Side-chain swaps in a 92-residue minibinder modelled against a YlbF family regulator from Clostridia

The target was a YlbF family regulator from Clostridia, and the binder was a 92-residue minibinder. The structures and the changes in binding described here were all predicted by computation, and none was measured.

Target sequence: MHNVFAKTRELADAIMQSEIYHQMRAAEEKAMKNPEASAILGEYMEAKGAVEMLLQSGDPDPAALKELSEKMDNCQERLQLIDEIVQLTQTREAFGNLIGQINQLLRFIVSGQVDDGGCGGSCDSCGSCDSCGGCSH

Starting design: MRRLDRRLPPPERYERVRGRYARHAYLGGEALERGDEREAERLERLMVRDRAEAERLRAAMPGAPELPPPSPEEWEFLLRLELANFRPRRRR

In the starting model, the binder lay across helices of the target, mainly through its own helices 3 and 4 and the loop that follows. On binder helix 4, Trp75 covered target Gly42 and Met45, Leu78 touched Met45, and Leu79 sat among Met32, Ser38 and Leu41. Leu83 rested on Met32 and Leu88, and its backbone hydrogen-bonded to target Arg92. Binder Glu44 and Glu82 both formed salt bridges with target Lys48, while binder Val48 lay against target Glu52. In the loop, binder Phe86 covered Gln76, Leu79, Gln80 and Ile85 of the target. This design was the first baseline.

Trial 1 combined three swaps, Glu44→Gln, Val48→Ala and Leu78→Asp. Predicted binding was weaker than the baseline's, so the starting design stayed in place. Glu44 had paired with target Lys48, Val48 had touched Glu52, and Leu78 had sat on Met45. The variant gave no dependable model, so its new contacts are unknown. A likely reason is charge: Gln cannot form the salt bridge that Glu44 made with Lys48.

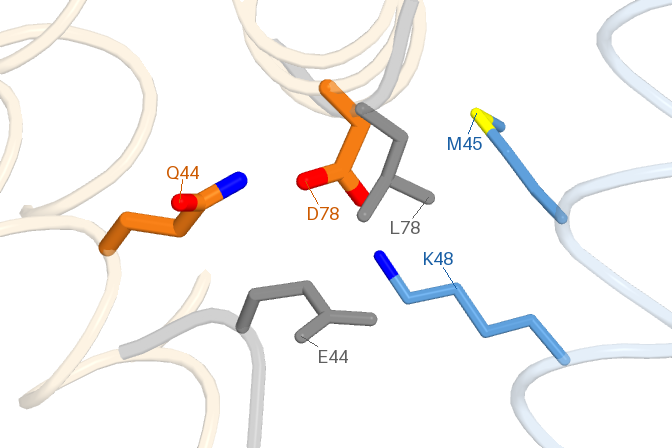
Close-up of Glu44→Gln and Leu78→Asp on the binder, with target Met45 and Lys48 drawn; the old side chains are gray, the new ones orange and the target's residues blue. The close-ups each come from a single predicted structure, whose polar contacts are dashed; the description keeps to bonds found in a majority of the models.

Trial 2 returned to the same baseline with Gly35→Gln, Glu76→Val, Leu78→Trp and Arg92→Ser. The combination was predicted to impair binding, and the baseline was kept. Gly35 and Arg92 had no steady contact with the target, whereas Glu76 had touched Met32 and Leu78 had touched Met45, both from helix 4. The variant's own arrangement could not be modelled reliably. Trp is much larger than Leu, so it may not have fitted in the space beside Met45.

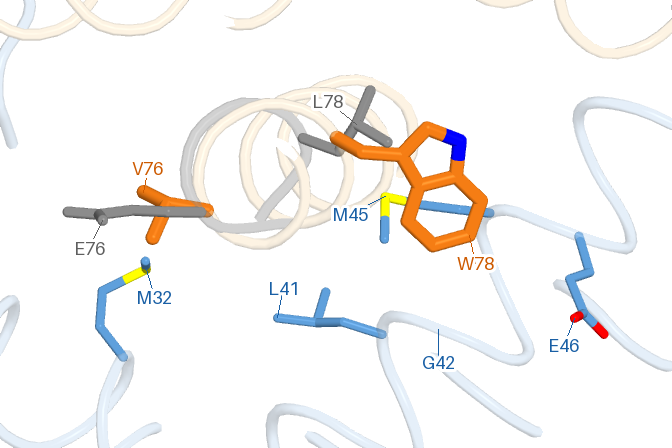
Close-up of Glu76→Val and Leu78→Trp, with the variant laid onto the earlier design's pose and target Met32, Leu41, Gly42, Met45 and Glu46 drawn.

Trial 3 made the swaps Glu76→Gly, Leu78→Ala, Glu82→Asp and Arg92→Met. This variant underperformed the baseline in silico and was not carried forward. Glu82, on helix 4, had lain along target Leu41, Tyr44 and Met45 and had formed a salt bridge with Lys48. What replaced those contacts is uncertain, because no trustworthy complex was obtained. Asp keeps the negative charge on a shorter side chain, which may have reached Lys48 less well.

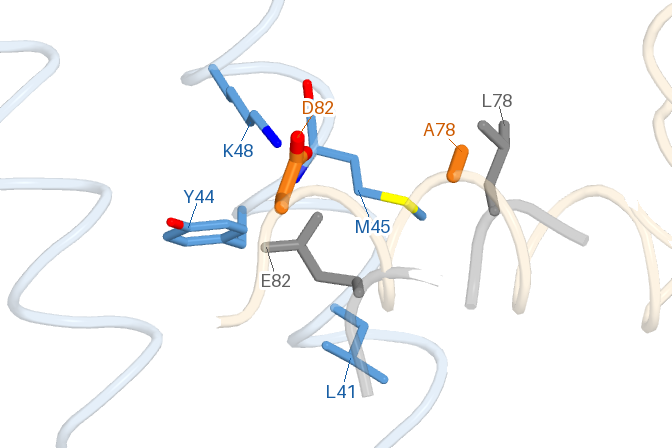
Close-up of Leu78→Ala and Glu82→Asp, with the variant laid onto the earlier design's pose and target Leu41, Tyr44, Met45 and Lys48 drawn.

Trial 4 introduced Ala52→Ile, Glu66→Pro and Leu79→Ala. The modelled interaction became far stronger, and this variant became the new baseline. The binder shifted on the target. Ile52, on helix 3, gained contact with target Met53 and Gln56, which Ala52 had not steadily touched, and binder Glu55 now met Met53. Ala79 rested on Met32 and Met45, where Leu79 had touched Met32, Ser38 and Leu41. Leu78 lost Met45, Glu82 lost Leu41, and position 66 touched nothing steadily before or after. The larger apolar surface of Ile52 may have helped, but the three swaps were not separated.

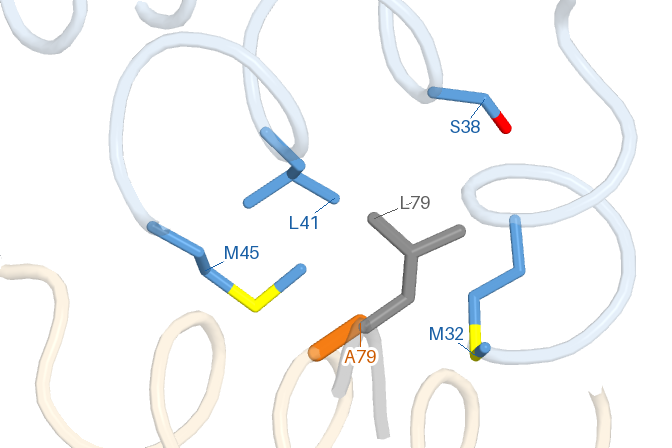
Close-up of Leu79→Ala, with target Met32, Ser38, Leu41 and Met45 drawn.

Trial 5 tested Glu76→Ile, Phe86→Ile and Arg91→Leu on the new baseline. Predicted binding was far weaker, and the baseline did not change. Phe86 had covered target Gln76, Leu79, Gln80 and Ile85, Glu76 had touched Met32, and Arg91 had made no steady contact. The variant's contacts could not be assigned. Ile is apolar like Phe but branches close to the backbone, so it may have filled the site at 86 poorly.

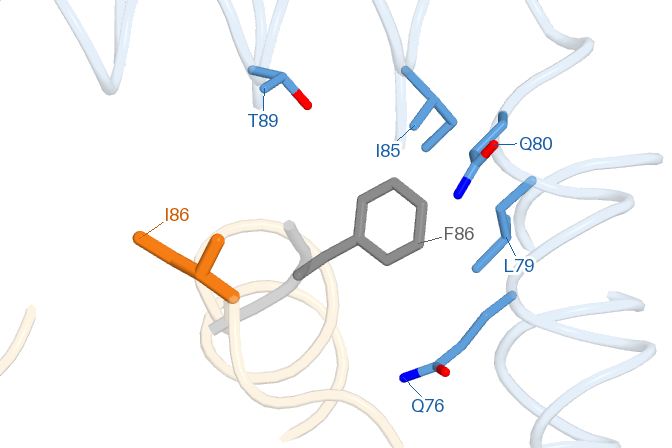
Close-up of Phe86→Ile, with the variant laid onto the earlier design's pose and target Gln76, Leu79, Gln80, Ile85 and Thr89 drawn.

Trial 6 placed Trp75→His, Ala79→Trp and Ala84→Gln together on helix 4. It was expected to reduce affinity greatly, and the baseline stood. In that baseline, Trp75 spanned target Met32, Ser38, Leu41 and Met45, Ala79 sat against Met32 and Met45, and Ala84 only grazed Arg92. The model of the variant was too uncertain to show what followed. Trp is far bulkier than Ala, and position 79 probably had little room for it.

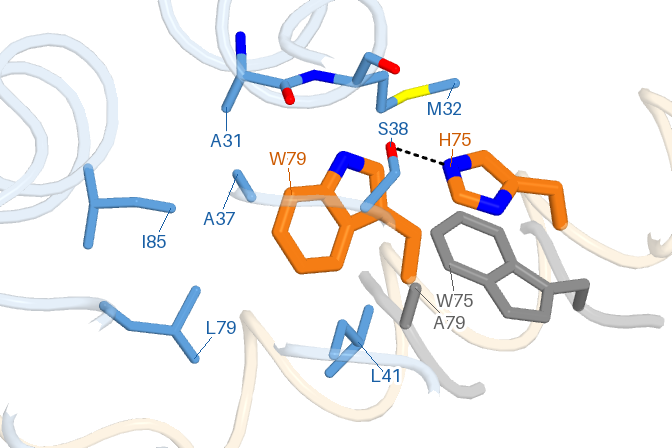
Close-up of Trp75→His and Ala79→Trp, with target Ala31, Met32, Ala37, Ser38, Leu41, Leu79 and Ile85 drawn.

Trial 7 combined Trp75→Gln, Ala79→Leu, Phe86→His and Arg89→His. Against the baseline, the variant was predicted to bind far more weakly, and it was set aside. Trp75 and Phe86 had supplied broad apolar contact to the target, the first around Met32 and Met45 and the second around Leu79 and Ile85. Arg89 had only brushed Gln80. No firm placement emerged for the variant. Gln and His are more polar than the aromatic residues they replaced, a plausible cost beside those apolar side chains.

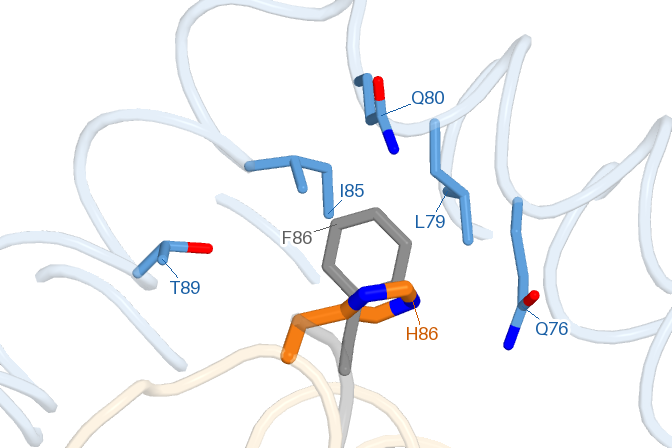
Close-up of Phe86→His, with the variant laid onto the earlier design's pose and target Gln76, Leu79, Gln80, Ile85 and Thr89 drawn.

Trial 8 made the swaps Ile52→Ala, Glu76→Phe and Arg80→Ile. The predicted interaction was much weaker, so the baseline was retained. Ile52 had touched target Met53 and Gln56, and Glu76 had touched Met32. Arg80, on helix 4, had paired with target Glu28 and lain on Met32, despite the like charge of nearby Arg25. The variant's contacts remained unresolved. Ile carries no charge, so the salt bridge with Glu28 could not form, which may account for part of the loss.

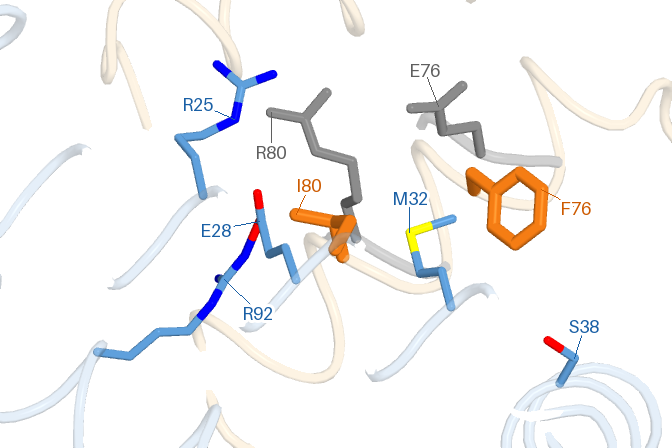
Close-up of Glu76→Phe and Arg80→Ile, with the variant laid onto the earlier design's pose and target Arg25, Glu28, Met32, Ser38 and Arg92 drawn.

Trial 9 brought together Glu44→Asp, Glu55→Tyr, Glu82→Met and Ala84→Pro. Binding was predicted to be severely impaired, and the baseline held. Glu44 and Glu82 had both paired with target Lys48, Glu55 had lain on Met53, and Ala84 had sat at the edge of contact with Arg92. The variant yielded no interpretable interface. Met cannot replace the negative charge of Glu82 opposite Lys48, although any of the four swaps could have contributed.

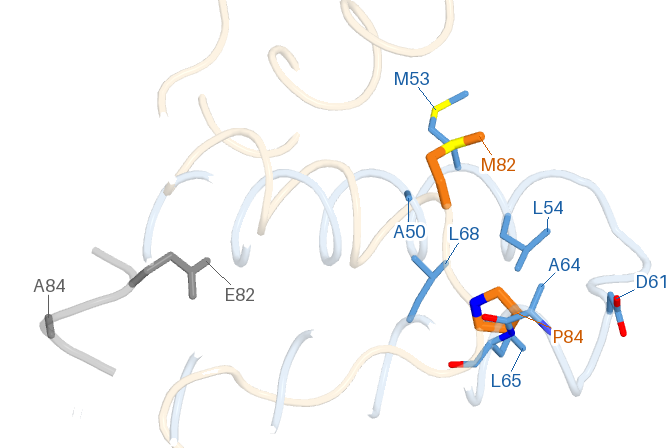
Close-up of Glu82→Met and Ala84→Pro, with the variant laid onto the earlier design's pose and target Ala50, Met53, Leu54, Asp61, Ala64, Leu65 and Leu68 drawn.

Trial 10 tried Arg56→Ile, Arg80→Lys and Phe86→Val. The variant fell far short of the baseline in silico and was dropped. Arg56 had made only marginal contact with target Gln56, Arg80 had paired with Glu28, and Phe86 had covered the patch from Gln76 to Ile85. Again, the variant's placement was unclear. Lys keeps the positive charge at 80, so a loss of charge there does not explain the result. Val is much smaller than Phe and may have left part of the patch uncovered.

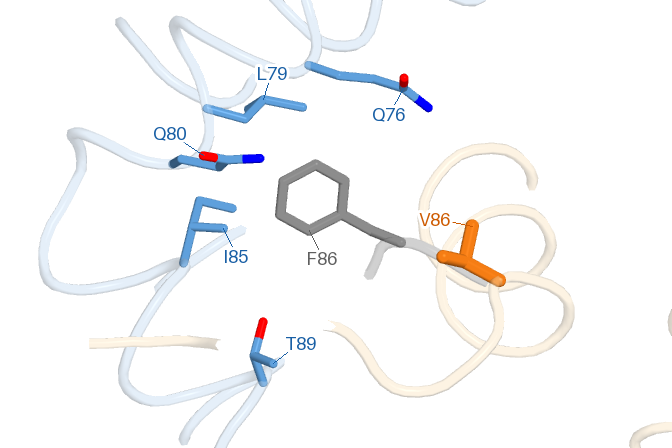
Close-up of Phe86→Val, with the variant laid onto the earlier design's pose and target Gln76, Leu79, Gln80, Ile85 and Thr89 drawn.

Trial 11 introduced Arg2→Ser, Glu33→Asp and Ala59→Arg. The variant was predicted to improve binding and replaced the baseline. Positions 2 and 59 had no steady contact with the target in either model. On helix 2, Glu33 had formed a salt bridge with target Arg25, while the shorter Asp33 came only marginally near it. Elsewhere, the backbone of binder Arg89 gained a hydrogen bond to Gln80. These contacts do not clearly explain the gain, and no single swap can be credited.

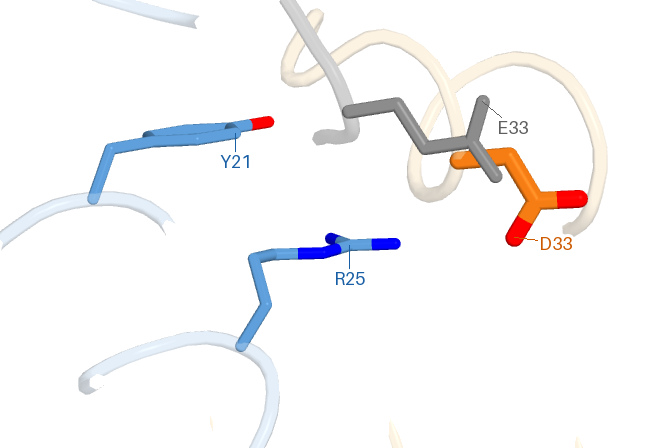
Close-up of Glu33→Asp, with target Tyr21 and Arg25 drawn.

Trial 12 applied Asp33→Glu, Ala84→Leu and Arg91→Leu to that baseline. Predicted binding became far weaker, and Asp33, Ala84 and Arg91 were kept. The contacts gave little warning of this. Glu33 recovered the salt bridge with target Arg25, the backbone at Leu84 hydrogen-bonded to Arg92, Trp75 met Met32, and Arg80 paired with Glu28. Position 91 stayed clear of the target. The one listed loss was a hydrogen bond from the Arg51 side chain to the backbone of Gly49, which seems too small to explain so large a drop.

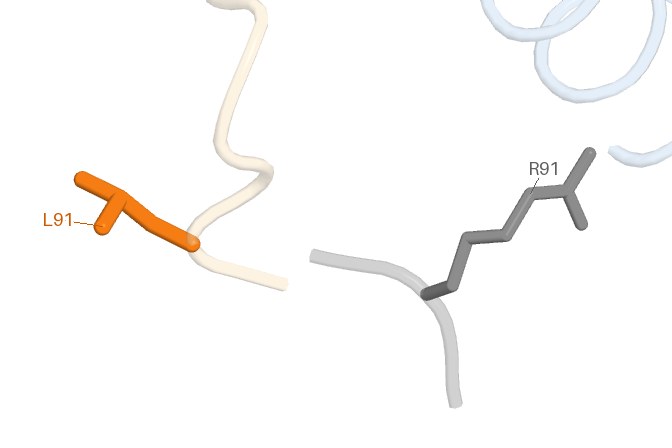
Close-up of Arg91→Leu, with the old binder laid onto the new pose and no target residue close enough to be drawn.

Trial 13 combined Val48→Ile, Arg51→Phe, Glu82→Lys and Arg89→Lys. The modelled interaction was far weaker than the baseline's, and the variant was not adopted. Glu82 had paired with target Lys48, and Arg51 had paired with Glu52 while touching Gly49 and Met53. Val48 had lain on Glu52, and Arg89 had formed a salt bridge with Asp73. The variant's contacts could not be established. Lys82 would bring a positive charge towards Lys48, so repulsion is a reasonable suspect.

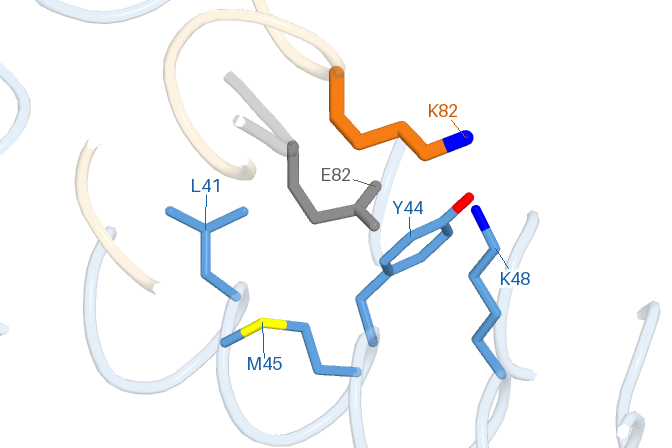
Close-up of Glu82→Lys, with target Leu41, Tyr44, Met45 and Lys48 drawn.

Trial 14 made the swaps Glu37→Leu, Glu41→Arg, Asn85→Leu and Phe86→Leu. Binding was predicted to be stronger, and the variant became the baseline. Positions 37, 41 and 85 had no steady target contact before or after. Leu86 still covered target Gln76, Leu79 and Gln80, but lost Ile85 and the backbone hydrogen bond to Arg92. The binder shifted, and the Arg89 backbone lost its bond to Gln80. In return, the Asp33 backbone hydrogen-bonded to Tyr21, Trp75 reached Met32, and Arg80 lay on Glu28. Those gains may have outweighed the losses, though the swaps were not tested apart.

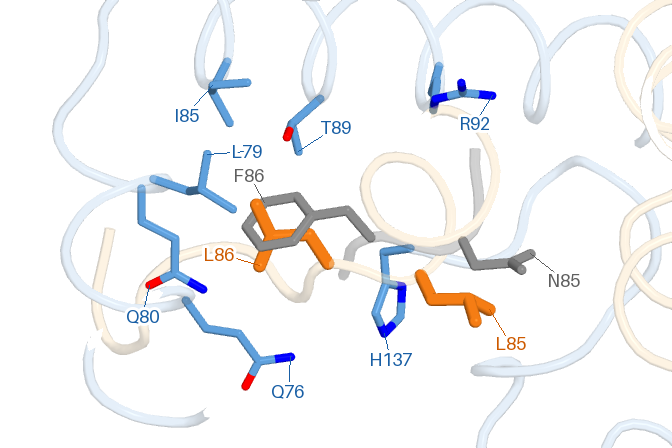
Close-up of Asn85→Leu and Phe86→Leu, with target Gln76, Leu79, Gln80, Ile85, Thr89, Arg92 and His137 drawn.

Trial 15 tested Ile52→Ala, Trp75→Tyr, Ala79→Met and Leu85→Asn. It was expected to reduce affinity sharply, and the baseline was left unchanged. Here the new contacts could be read. Tyr75 kept only Met45 of the four target residues Trp75 had touched, and Ala52 made only fleeting contact with Met53 and Gln56. Met79 reached Met32, Ser38 and Leu41. The binder shifted, and Arg51 lost Met53, Glu82 its hydrogen bond to Tyr44, and Leu83 its contact with Ile85. The smaller ring of Tyr probably covered less of the site than Trp.

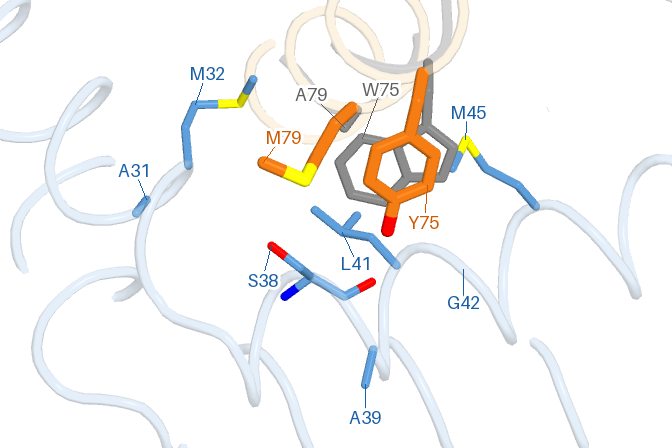
Close-up of Trp75→Tyr and Ala79→Met, with target Ala31, Met32, Ser38, Ala39, Leu41, Gly42 and Met45 drawn.

Trial 16 combined Arg34→Lys, Glu44→Leu and Pro88→Met. Predicted binding was much weaker than the baseline's, and the variant was discarded. Arg34, on helix 2, had lain on target Met16, and Pro88 had made slight contact with Gln80 and Thr89. Glu44 had paired with Lys48, although the like charge of Glu52 was close by. The resulting interface could not be modelled with assurance. Leu has no charge to offer Lys48, which may have mattered more than any relief from Glu52.

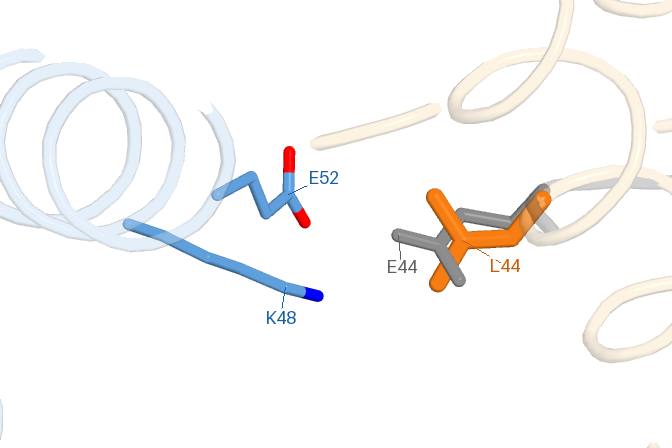
Close-up of Glu44→Leu, with the variant laid onto the earlier design's pose and target Lys48 and Glu52 drawn.

Trial 17 placed Leu78→Phe, Ala79→Ser and Leu83→Phe on helix 4. The variant was predicted to bind far less well, and the baseline was again retained. Leu83 had been surrounded by target Met32, Leu41, Ile85 and Leu88, Ala79 had touched Met32 and Met45, and Leu78 had only skimmed Met45. The variant's contacts stayed undefined. Phe is larger than Leu and may not have fitted among the side chains around position 83.

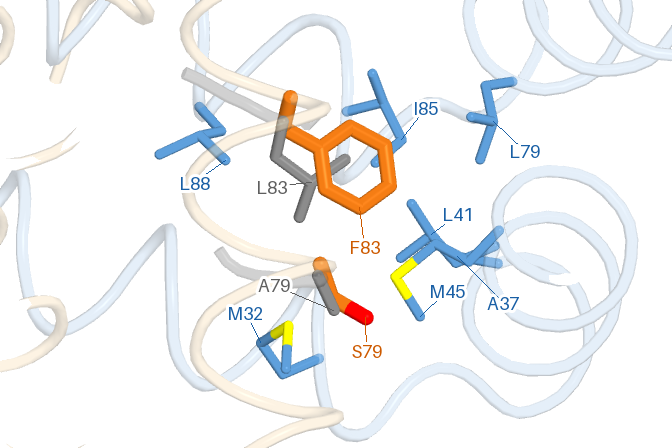
Close-up of Ala79→Ser and Leu83→Phe, with the variant laid onto the earlier design's pose and target Met32, Ala37, Leu41, Met45, Leu79, Ile85 and Leu88 drawn.

The best design overall was the variant from trial 14, which also carried the swaps from trials 4 and 11. Its predicted binding was far stronger than that of the starting design.

Final design: MSRLDRRLPPPERYERVRGRYARHAYLGGEALDRGDLREARRLERLMVRDRIEAERLRRAMPGAPPLPPPSPEEWEFLARLELALLRPRRRR

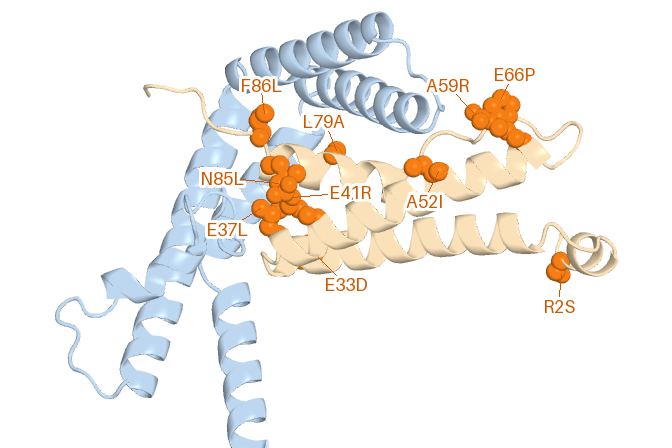
The whole final complex, with the target in pale blue, the binder in pale orange and the side chains that differ from the start shown as orange spheres.

Taken together, the predictions favored a binder whose helix 4 sets apolar side chains against target Met32, Leu41 and Met45. Trp75 was the broadest of these contacts, and variants with His, Gln or Tyr there all fared far worse, though position 79 changed each time as well. Position 79 appeared to favor small, apolar Ala: variants with Trp, Leu, Met or Ser were all far weaker, always alongside other swaps. Leu83 suited the pocket formed by Met32, Leu41, Ile85 and Leu88, and the one variant with Phe there did badly.

Around this apolar core, charge appeared to matter. Target Lys48 was matched by binder Glu44 and Glu82, and every variant that shortened, neutralized or reversed either one lost predicted binding. Arg80 faced Glu28, and neither Ile nor Lys replaced it successfully, so positive charge alone may not be enough. On helix 3, Ile52 arrived with a large gain, and both variants that returned it to Ala were far weaker. In the loop, position 86 accepted Leu in an improved variant, while Ile, Val and His appeared only in much weaker ones.

The predictions therefore advised against polar replacements for Trp75, bulk at position 79, and loss of negative charge near Lys48. They also showed the limits of reading contacts alone, since restoring the salt bridge from position 33 to Arg25 coincided with a large predicted loss. Because the swaps were always made in groups, each of these preferences remains an inference that single swaps would need to test.